Mutating a nanobody against a Cadophora barrel protein

The target is a stress-response A/B barrel domain-containing protein from Cadophora, possibly a single domain of it: MGGIIRVIMCKIPSEKGQQEFIELYRTMGATAVKDKKPYIVSLTIGVIYPDERSKGFNVVGKTEFKDLDDMKYYEIECEAHQKMKVRAHEIGIEDYILAYYEPAVEVTH

The starting nanobody, numbered sequentially rather than by an antibody scheme, is: QVQLVEYGGGSVQAGGYLRLSCVASGSTSGISVVGWYRQAPGKERELVASIIRSGYTDYADSVKGRFTISRDNAKNTVYLQMNSLKPEDTAVYYCAAFDSLLPFDPYWGQGTQVTVSS

Co-folded model of the target and the binder:
Amino acid sequence: MGGIIRVIMCKIPSEKGQQEFIELYRTMGATAVKDKKPYIVSLTIGVIYPDERSKGFNVVGKTEFKDLDDMKYYEIECEAHQKMKVRAHEIGIEDYILAYYEPAVEVTH
Amino acid sequence: QVQLVEYGGGSVQAGGYLRLSCVASGSTSGISVVGWYRQAPGKERELVASIIRSGYTDYADSVKGRFTISRDNAKNTVYLQMNSLKPEDTAVYYCAAFDSLLPFDPYWGQGTQVTVSS
Repeated sequence: MGGIIRVIMCKIPSEKGQQEFIELYRTMGATAVKDKKPYIVSLTIGVIYPDERSKGFNVVGKTEFKDLDDMKYYEIECEAHQKMKVRAHEIGIEDYILAYYEPAVEVTH
Repeated sequence: QVQLVEYGGGSVQAGGYLRLSCVASGSTSGISVVGWYRQAPGKERELVASIIRSGYTDYADSVKGRFTISRDNAKNTVYLQMNSLKPEDTAVYYCAAFDSLLPFDPYWGQGTQVTVSS
């Protein structure tokens, strides 16, 4: 039951940079493994619709893990994430907000 | 906190070789990736090579086949072996360490000058 959701919102000034970051997530999502098996439960990333309430944040990624141990593996050991991190630095990301949590409520229809 | 110090820069003639070292100290257990970057005068800093925890390496196209990144975990040191040096490799070389807790901002060393004369 206790899955973990990890969200990162980014300010990426150039539209080209936004698309490059999305492509890095695509590659990372397609190649991320733990013990040679996919372990990321779900992953989404997208351009945030223009809106003053977004405070200039324009790309958001959401990653779901089975548990906190898999999220720690993602941050520390995951080869695909480590490769993405290096390339993401080159994009020119001005700011980010990172949060992770165990869902207290989950409704599926 | 992580401190990085680069060693091994200097002047060589084209076709020569140098080996750079990046020595890490402090709270190094969280380092996930180490990269070598370079910055030539009037240019932006660029990634040259990187190595991740598992030992997988990646290189910029301009240095493939000539440069080799490697790691000695016992010494907390990452090396850049630079062979077949060209004048266009002239730059300040910087070591960068990406911490698992910092999604985009690495720790940086102070840099070491590499000068390749024709």

Every structure and outcome here is a computed prediction, and none has been tested experimentally.

What does L102→D in the binder's CDR3 do? Computed binding goes down. Leucine only grazes target K85, whereas aspartate hydrogen-bonds to target Y96, but binder R53 loses its bond to the backbone of target I76. A new hydrogen bond need not be a net gain, and the starting design remains the incumbent.

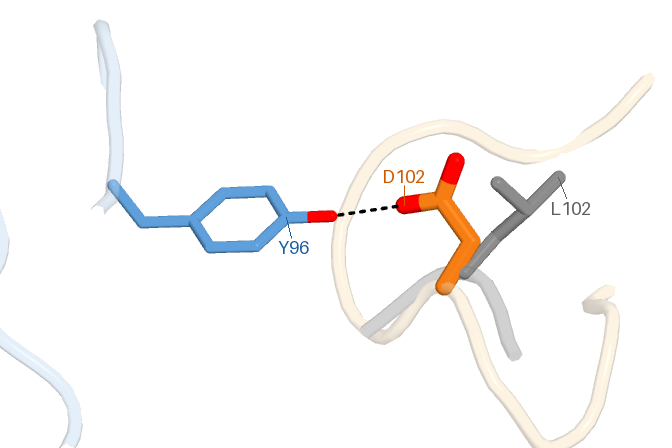
Binder L102→D beside target Y96, with the old side chain gray, the new one orange and target residues blue. Each close-up shows one of several predicted models, with close polar atoms joined by dashes; the text goes by what most predictions agree on, which may be fewer bonds.

How do T28→I in CDR1 and I52→T and Y56→Q in CDR2 fare together? They are predicted to improve binding greatly, and all three are carried forward. T52 keeps isoleucine's packing against target E79 and Q82 and adds a hydrogen bond to E79. Where tyrosine rested against target K83, Q56 hydrogen-bonds to it and packs against E79. Binder V33 also gains a backbone bond to Q82, while position 28 makes no lasting contact. Polar side chains plausibly suit this charged patch, though no single mutation can be credited.

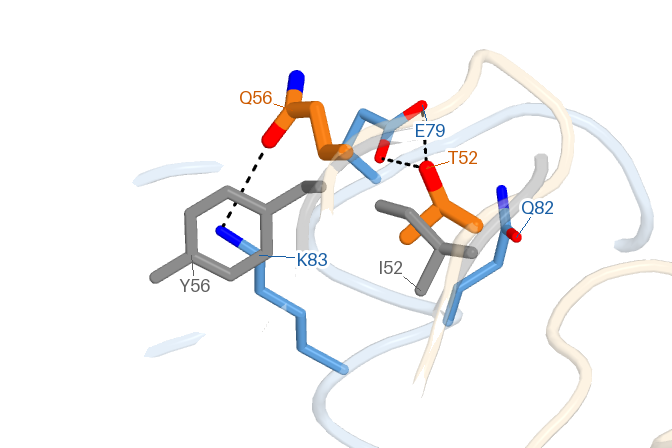
Binder I52→T and Y56→Q with target E79, Q82 and K83.

What about R53→T in CDR2 with L101→H in CDR3? The variant scores above the incumbent and replaces it. Arginine packed against target I76 and formed a salt bridge with E77. Threonine gives up both, but keeps the backbone bond to target Q82 and adds packing and another hydrogen bond there. Binder S54 gains a backbone bond to E79, and position 101 still only brushes target Y96. A close fit around Q82 may matter more than the salt bridge.

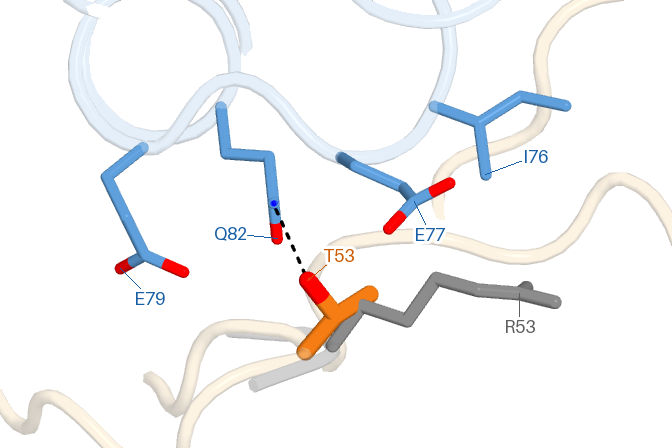
Binder R53→T with target I76, E77, E79 and Q82.

What happens with S32→T in CDR1 and F98→E in CDR3? Computed binding falls. T32 still touches target I76 but no longer Q82. Phenylalanine lay against target K85, V86 and H89, whereas glutamate keeps K85, hydrogen-bonds to H89 and leaves V86. Binder F104 and D105 lose their own bonds to H89, so the new bond may be poor compensation.

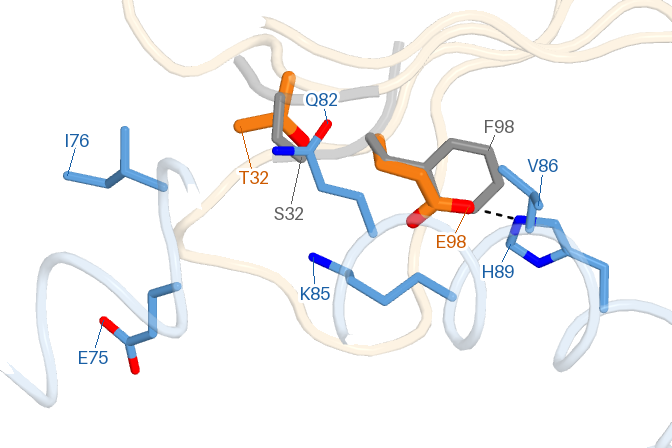
Binder F98→E and S32→T with target I76, Q82, K85, V86 and H89.

Does S100→T in CDR3 make a difference? It is predicted to impair binding severely. Both residues pack against target I76, but binder S32 loses I76 and Q82, and V33 loses its backbone bond to Q82. Branching so near the backbone may nudge CDR1 out of place.

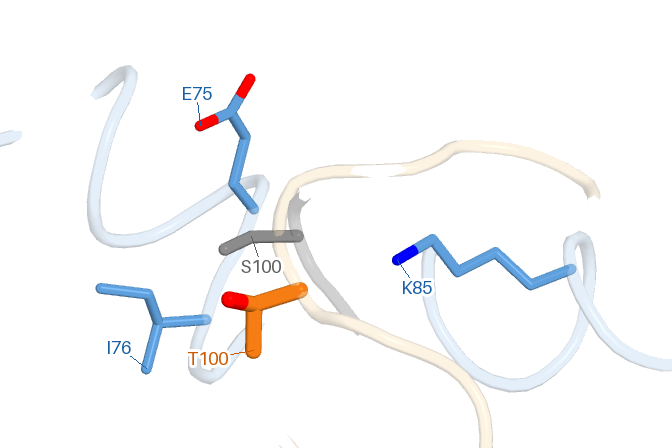
Binder S100→T with target E75, I76 and K85.

Where do L102→N, P103→E and P106→S, all in CDR3, lead? The variant scores far below the incumbent. E103 gains a salt bridge to target R6 and bonds to H81 and Y96, but drops proline's contact with target L98. N102 lacks the backbone bond to target K85 that leucine makes in the incumbent, and S106 scarcely reaches H89, against which proline packed. Removing two prolines may loosen the loop.

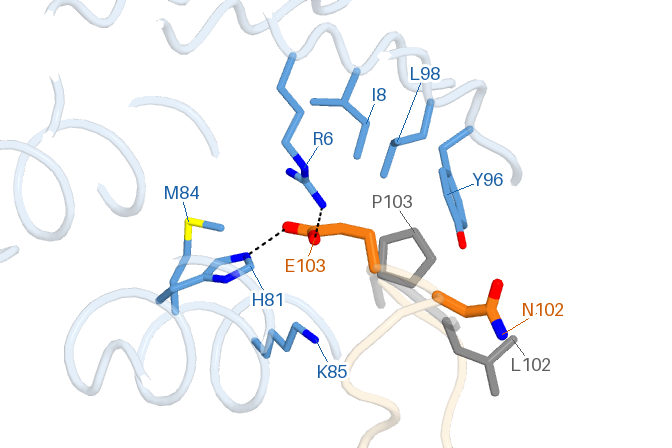
Binder P103→E and L102→N with target R6, I8, H81, K85, Y96 and L98.

And F98→L on its own? Computed binding drops steeply. Leucine keeps target K85 and V86 but loses H89, and binder D105 no longer bonds to that histidine. Hydrophobic character alone seems insufficient here, and the aromatic ring's reach to H89 probably matters.

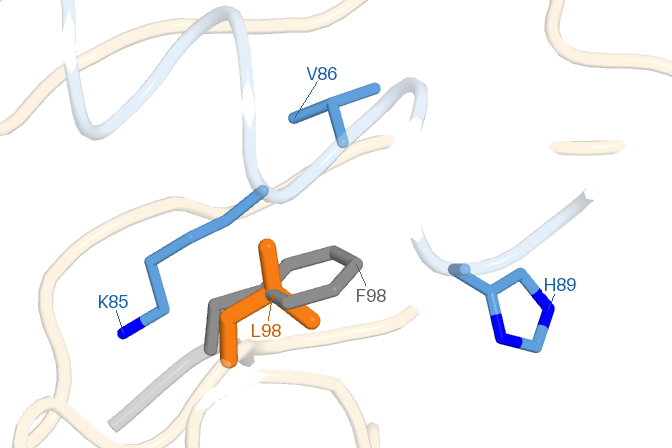
Binder F98→L with target K85, V86 and H89.

How does the binder take I31→N in CDR1 with T53→Y and Q56→S in CDR2? Predicted binding is much weaker. N31 packs against target I76, which isoleucine only skimmed, and S56 bonds to E79 and K83. Y53, however, keeps none of threonine's contacts with target Q82, and binder S32 and V33 lose contacts there too. The ring may be too bulky for this spot.

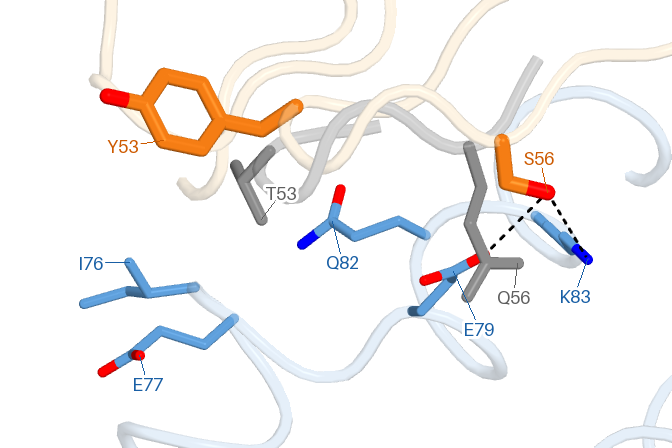
Binder T53→Y and Q56→S with target E79, Q82 and K83.

What follows from F98→L, F104→A and D105→L in CDR3? The variant scores far below the incumbent, and no reliable binding arrangement emerges, so its contacts cannot be read. In the incumbent, F104 nestles among target I8, C10, F21, A88, I93 and Y96, a pocket alanine could hardly fill. Yet F98→L is costly by itself and D105's bond to target H89 is also at stake, so the blame cannot be apportioned.

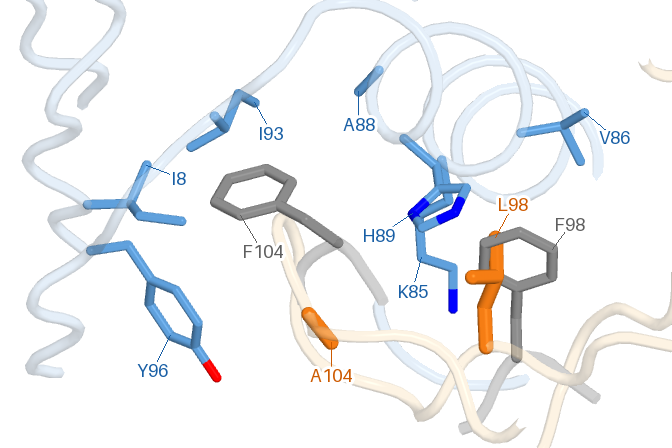
Binder F104→A and F98→L with target I8, V86, A88, H89, I93 and Y96.

What is the effect of I31→M with T53→Q? Computed binding goes down sharply. M31 loses isoleucine's faint touch on target I76. Q53 retains the backbone bond to target Q82, but not threonine's packing or other hydrogen bond. Like arginine and tyrosine, glutamine may be too long to fit snugly here.

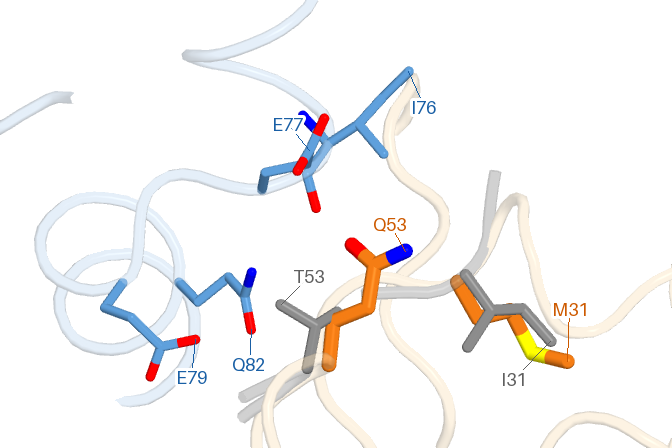
Binder T53→Q and I31→M with target I76, E77, E79 and Q82.

How about S50→I and T52→I in CDR2 with D105→T in CDR3? The set is predicted to impair binding heavily. I50 reaches target V86, where serine had no stable contact. But I52 packs without threonine's hydrogen bond to target E79, and T105 loses aspartate's bond to H89. The extra packing apparently cannot repay the lost polar contacts.

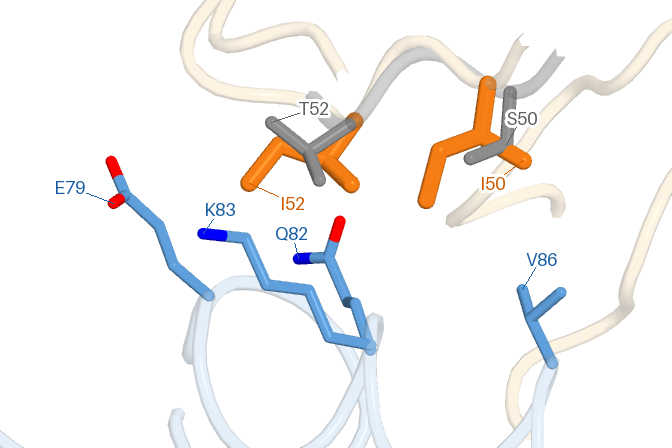
Binder T52→I and S50→I with target E79, Q82, K83 and V86.

What comes of G30→S in CDR1 with F98→I? This pair scores far below the incumbent. Glycine was only just in touch with target I76, and serine makes no regular contact. Isoleucine, like leucine, holds target K85 and V86 but misses H89, which fits the earlier reading of position 98.

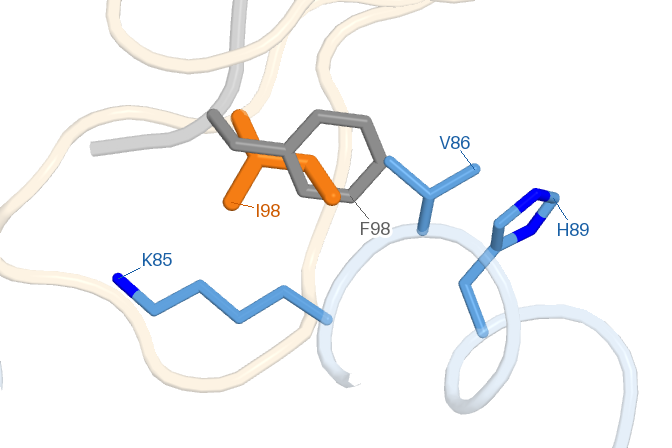
Binder F98→I with target K85, V86 and H89.

What if S32→A is combined with D105→F and P106→G? Computed binding takes a large fall. A32 loses serine's packing on target I76 and Q82. F105 trades the hydrogen bond to target H89 for packing on Y96, and G106 gives up proline's contact with H89. Binder F104 also loses its backbone bond to H89, so both CDR1 and CDR3 appear less well anchored.

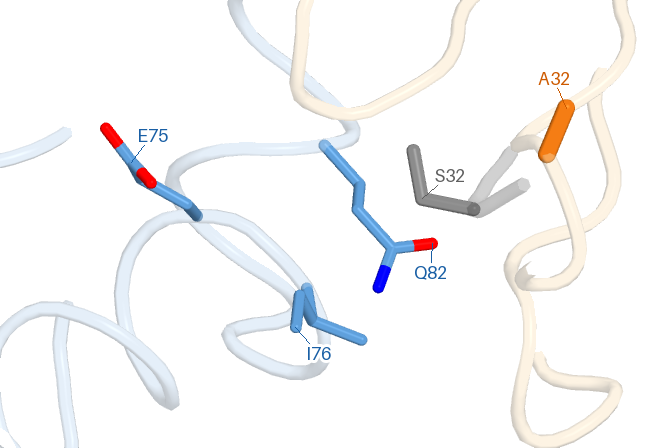
Binder S32→A with target E75, I76 and Q82.

How does L102→W compare? It scores below the incumbent. Tryptophan only grazes target Y96, and leucine's backbone bond to K85 disappears. Next door, binder P103 loses target I8 and F104 loses C10. Since aspartate also did worse here, leucine may serve mainly to set the loop's shape.

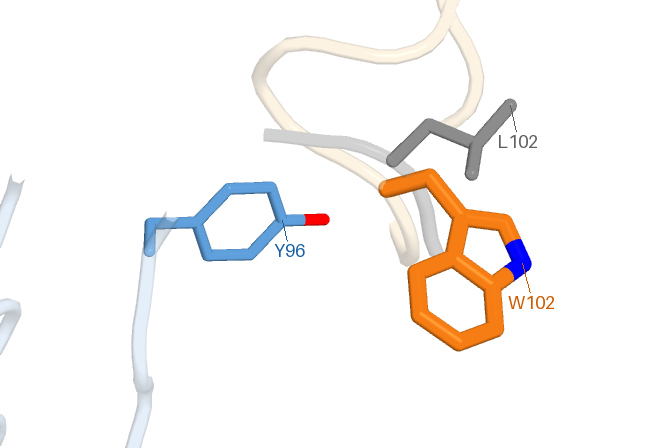
Binder L102→W beside target Y96.

What do S100→N and P103→Y do together? They are predicted to weaken binding considerably. N100 packs against target I76 as serine did. Y103 loses proline's contact with target L98, but adds packing on H81 and K85 and a hydrogen bond to H81. Binder L102 and D105 lose their bonds to K85 and H89, suggesting a shifted loop, though either mutation could be responsible.

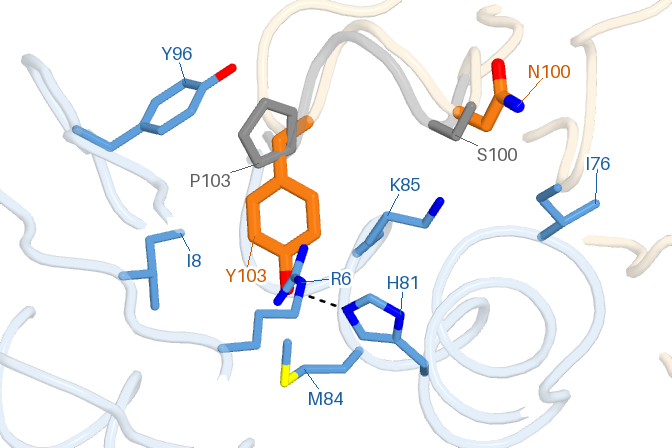
Binder P103→Y and S100→N with target I8, I76, H81, K85 and Y96.

What does S100→Q bring? Computed binding goes up, and the variant becomes the incumbent. Glutamine keeps serine's contact with target I76 and also packs against and hydrogen-bonds to E75. Binder S32 gains a bond to the backbone of I76 while losing its packing on Q82. Length is the likely advantage, since serine, threonine and asparagine all fail to engage E75.

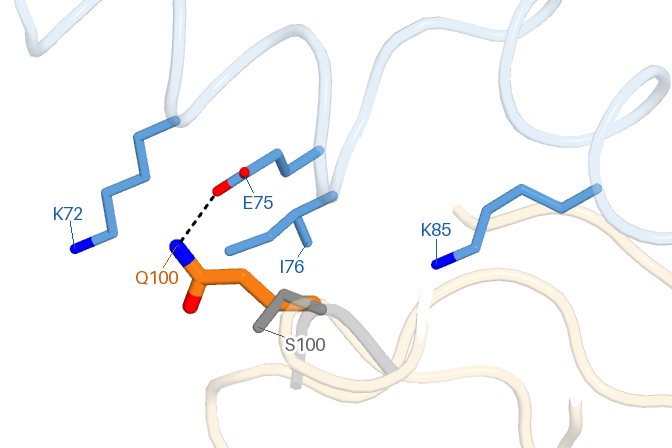
Binder S100→Q with target K72, E75, I76 and K85.

How do V33→I in CDR1 and T52→R in CDR2 turn out? The variant scores far below the incumbent. I33 still packs against target Q82 and V86 but lacks valine's backbone bond to Q82. R52 lies against target E79 and Q82 without threonine's hydrogen bond, and forms no salt bridge despite its charge. Binder S32 also loses target I76, so the larger side chains may be crowding the interface.

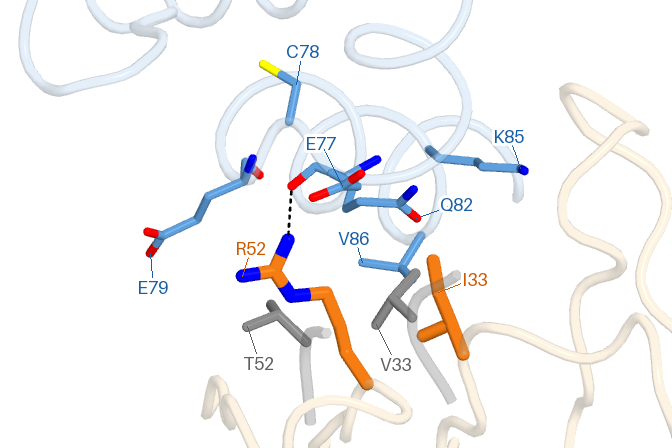
Binder T52→R and V33→I with target E79, Q82 and V86.

And V33→K with Q56→N? Computed binding goes down steeply, with no trustworthy placement of the binder, so any explanation is tentative. Lysine would put a long, charged chain where valine meets target Q82 and V86, and the shorter asparagine might miss glutamine's bonds to E79 and K83.

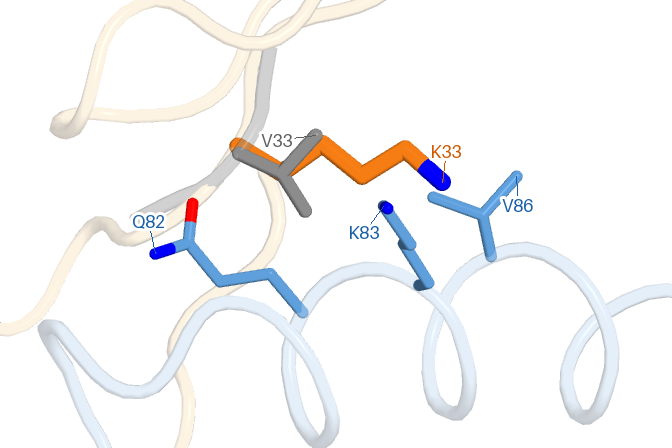
Binder V33→K, laid onto the earlier design's pose, with target Q82, K83 and V86.

The best design overall carries T28→I, I52→T, R53→T, Y56→Q, S100→Q and L101→H. It is predicted to bind far better than the start, with a confidently modelled interface: QVQLVEYGGGSVQAGGYLRLSCVASGSISGISVVGWYRQAPGKERELVASITTSGQTDYADSVKGRFTISRDNAKNTVYLQMNSLKPEDTAVYYCAAFDQHLPFDPYWGQGTQVTVSS

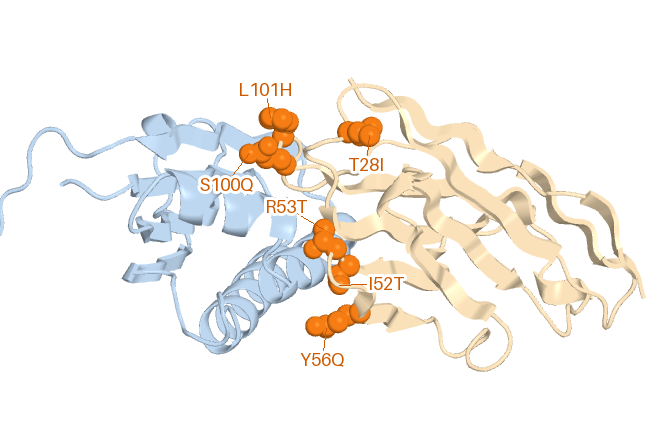
The final complex, with the target pale blue, the binder pale orange and side chains that differ from the start shown as orange spheres.

What, then, does this target want from a binder? Around target E79, Q82 and K83, the predictions favor neutral hydrogen-bonding side chains: compact threonines at binder positions 52 and 53 and glutamine at 56, with the small S32 and V33 alongside. Glutamine at binder position 100 has the length to reach target E75. Phenylalanine at 98 spans target K85, V86 and H89, with binder D105 and P106 also engaging H89. Binder F104 fills the hydrophobic pocket, although it is never mutated alone, and L102 and P103 appear to hold its loop in position.

The predictions argue against aliphatic residues at binder position 98, threonine at 100, and aspartate or tryptophan at 102. Less directly, they disfavor larger side chains at 33, 52 and 53 and replacement of the CDR3 prolines. Above all, they discourage gaining a local contact at the expense of the bonds to target Q82 and H89.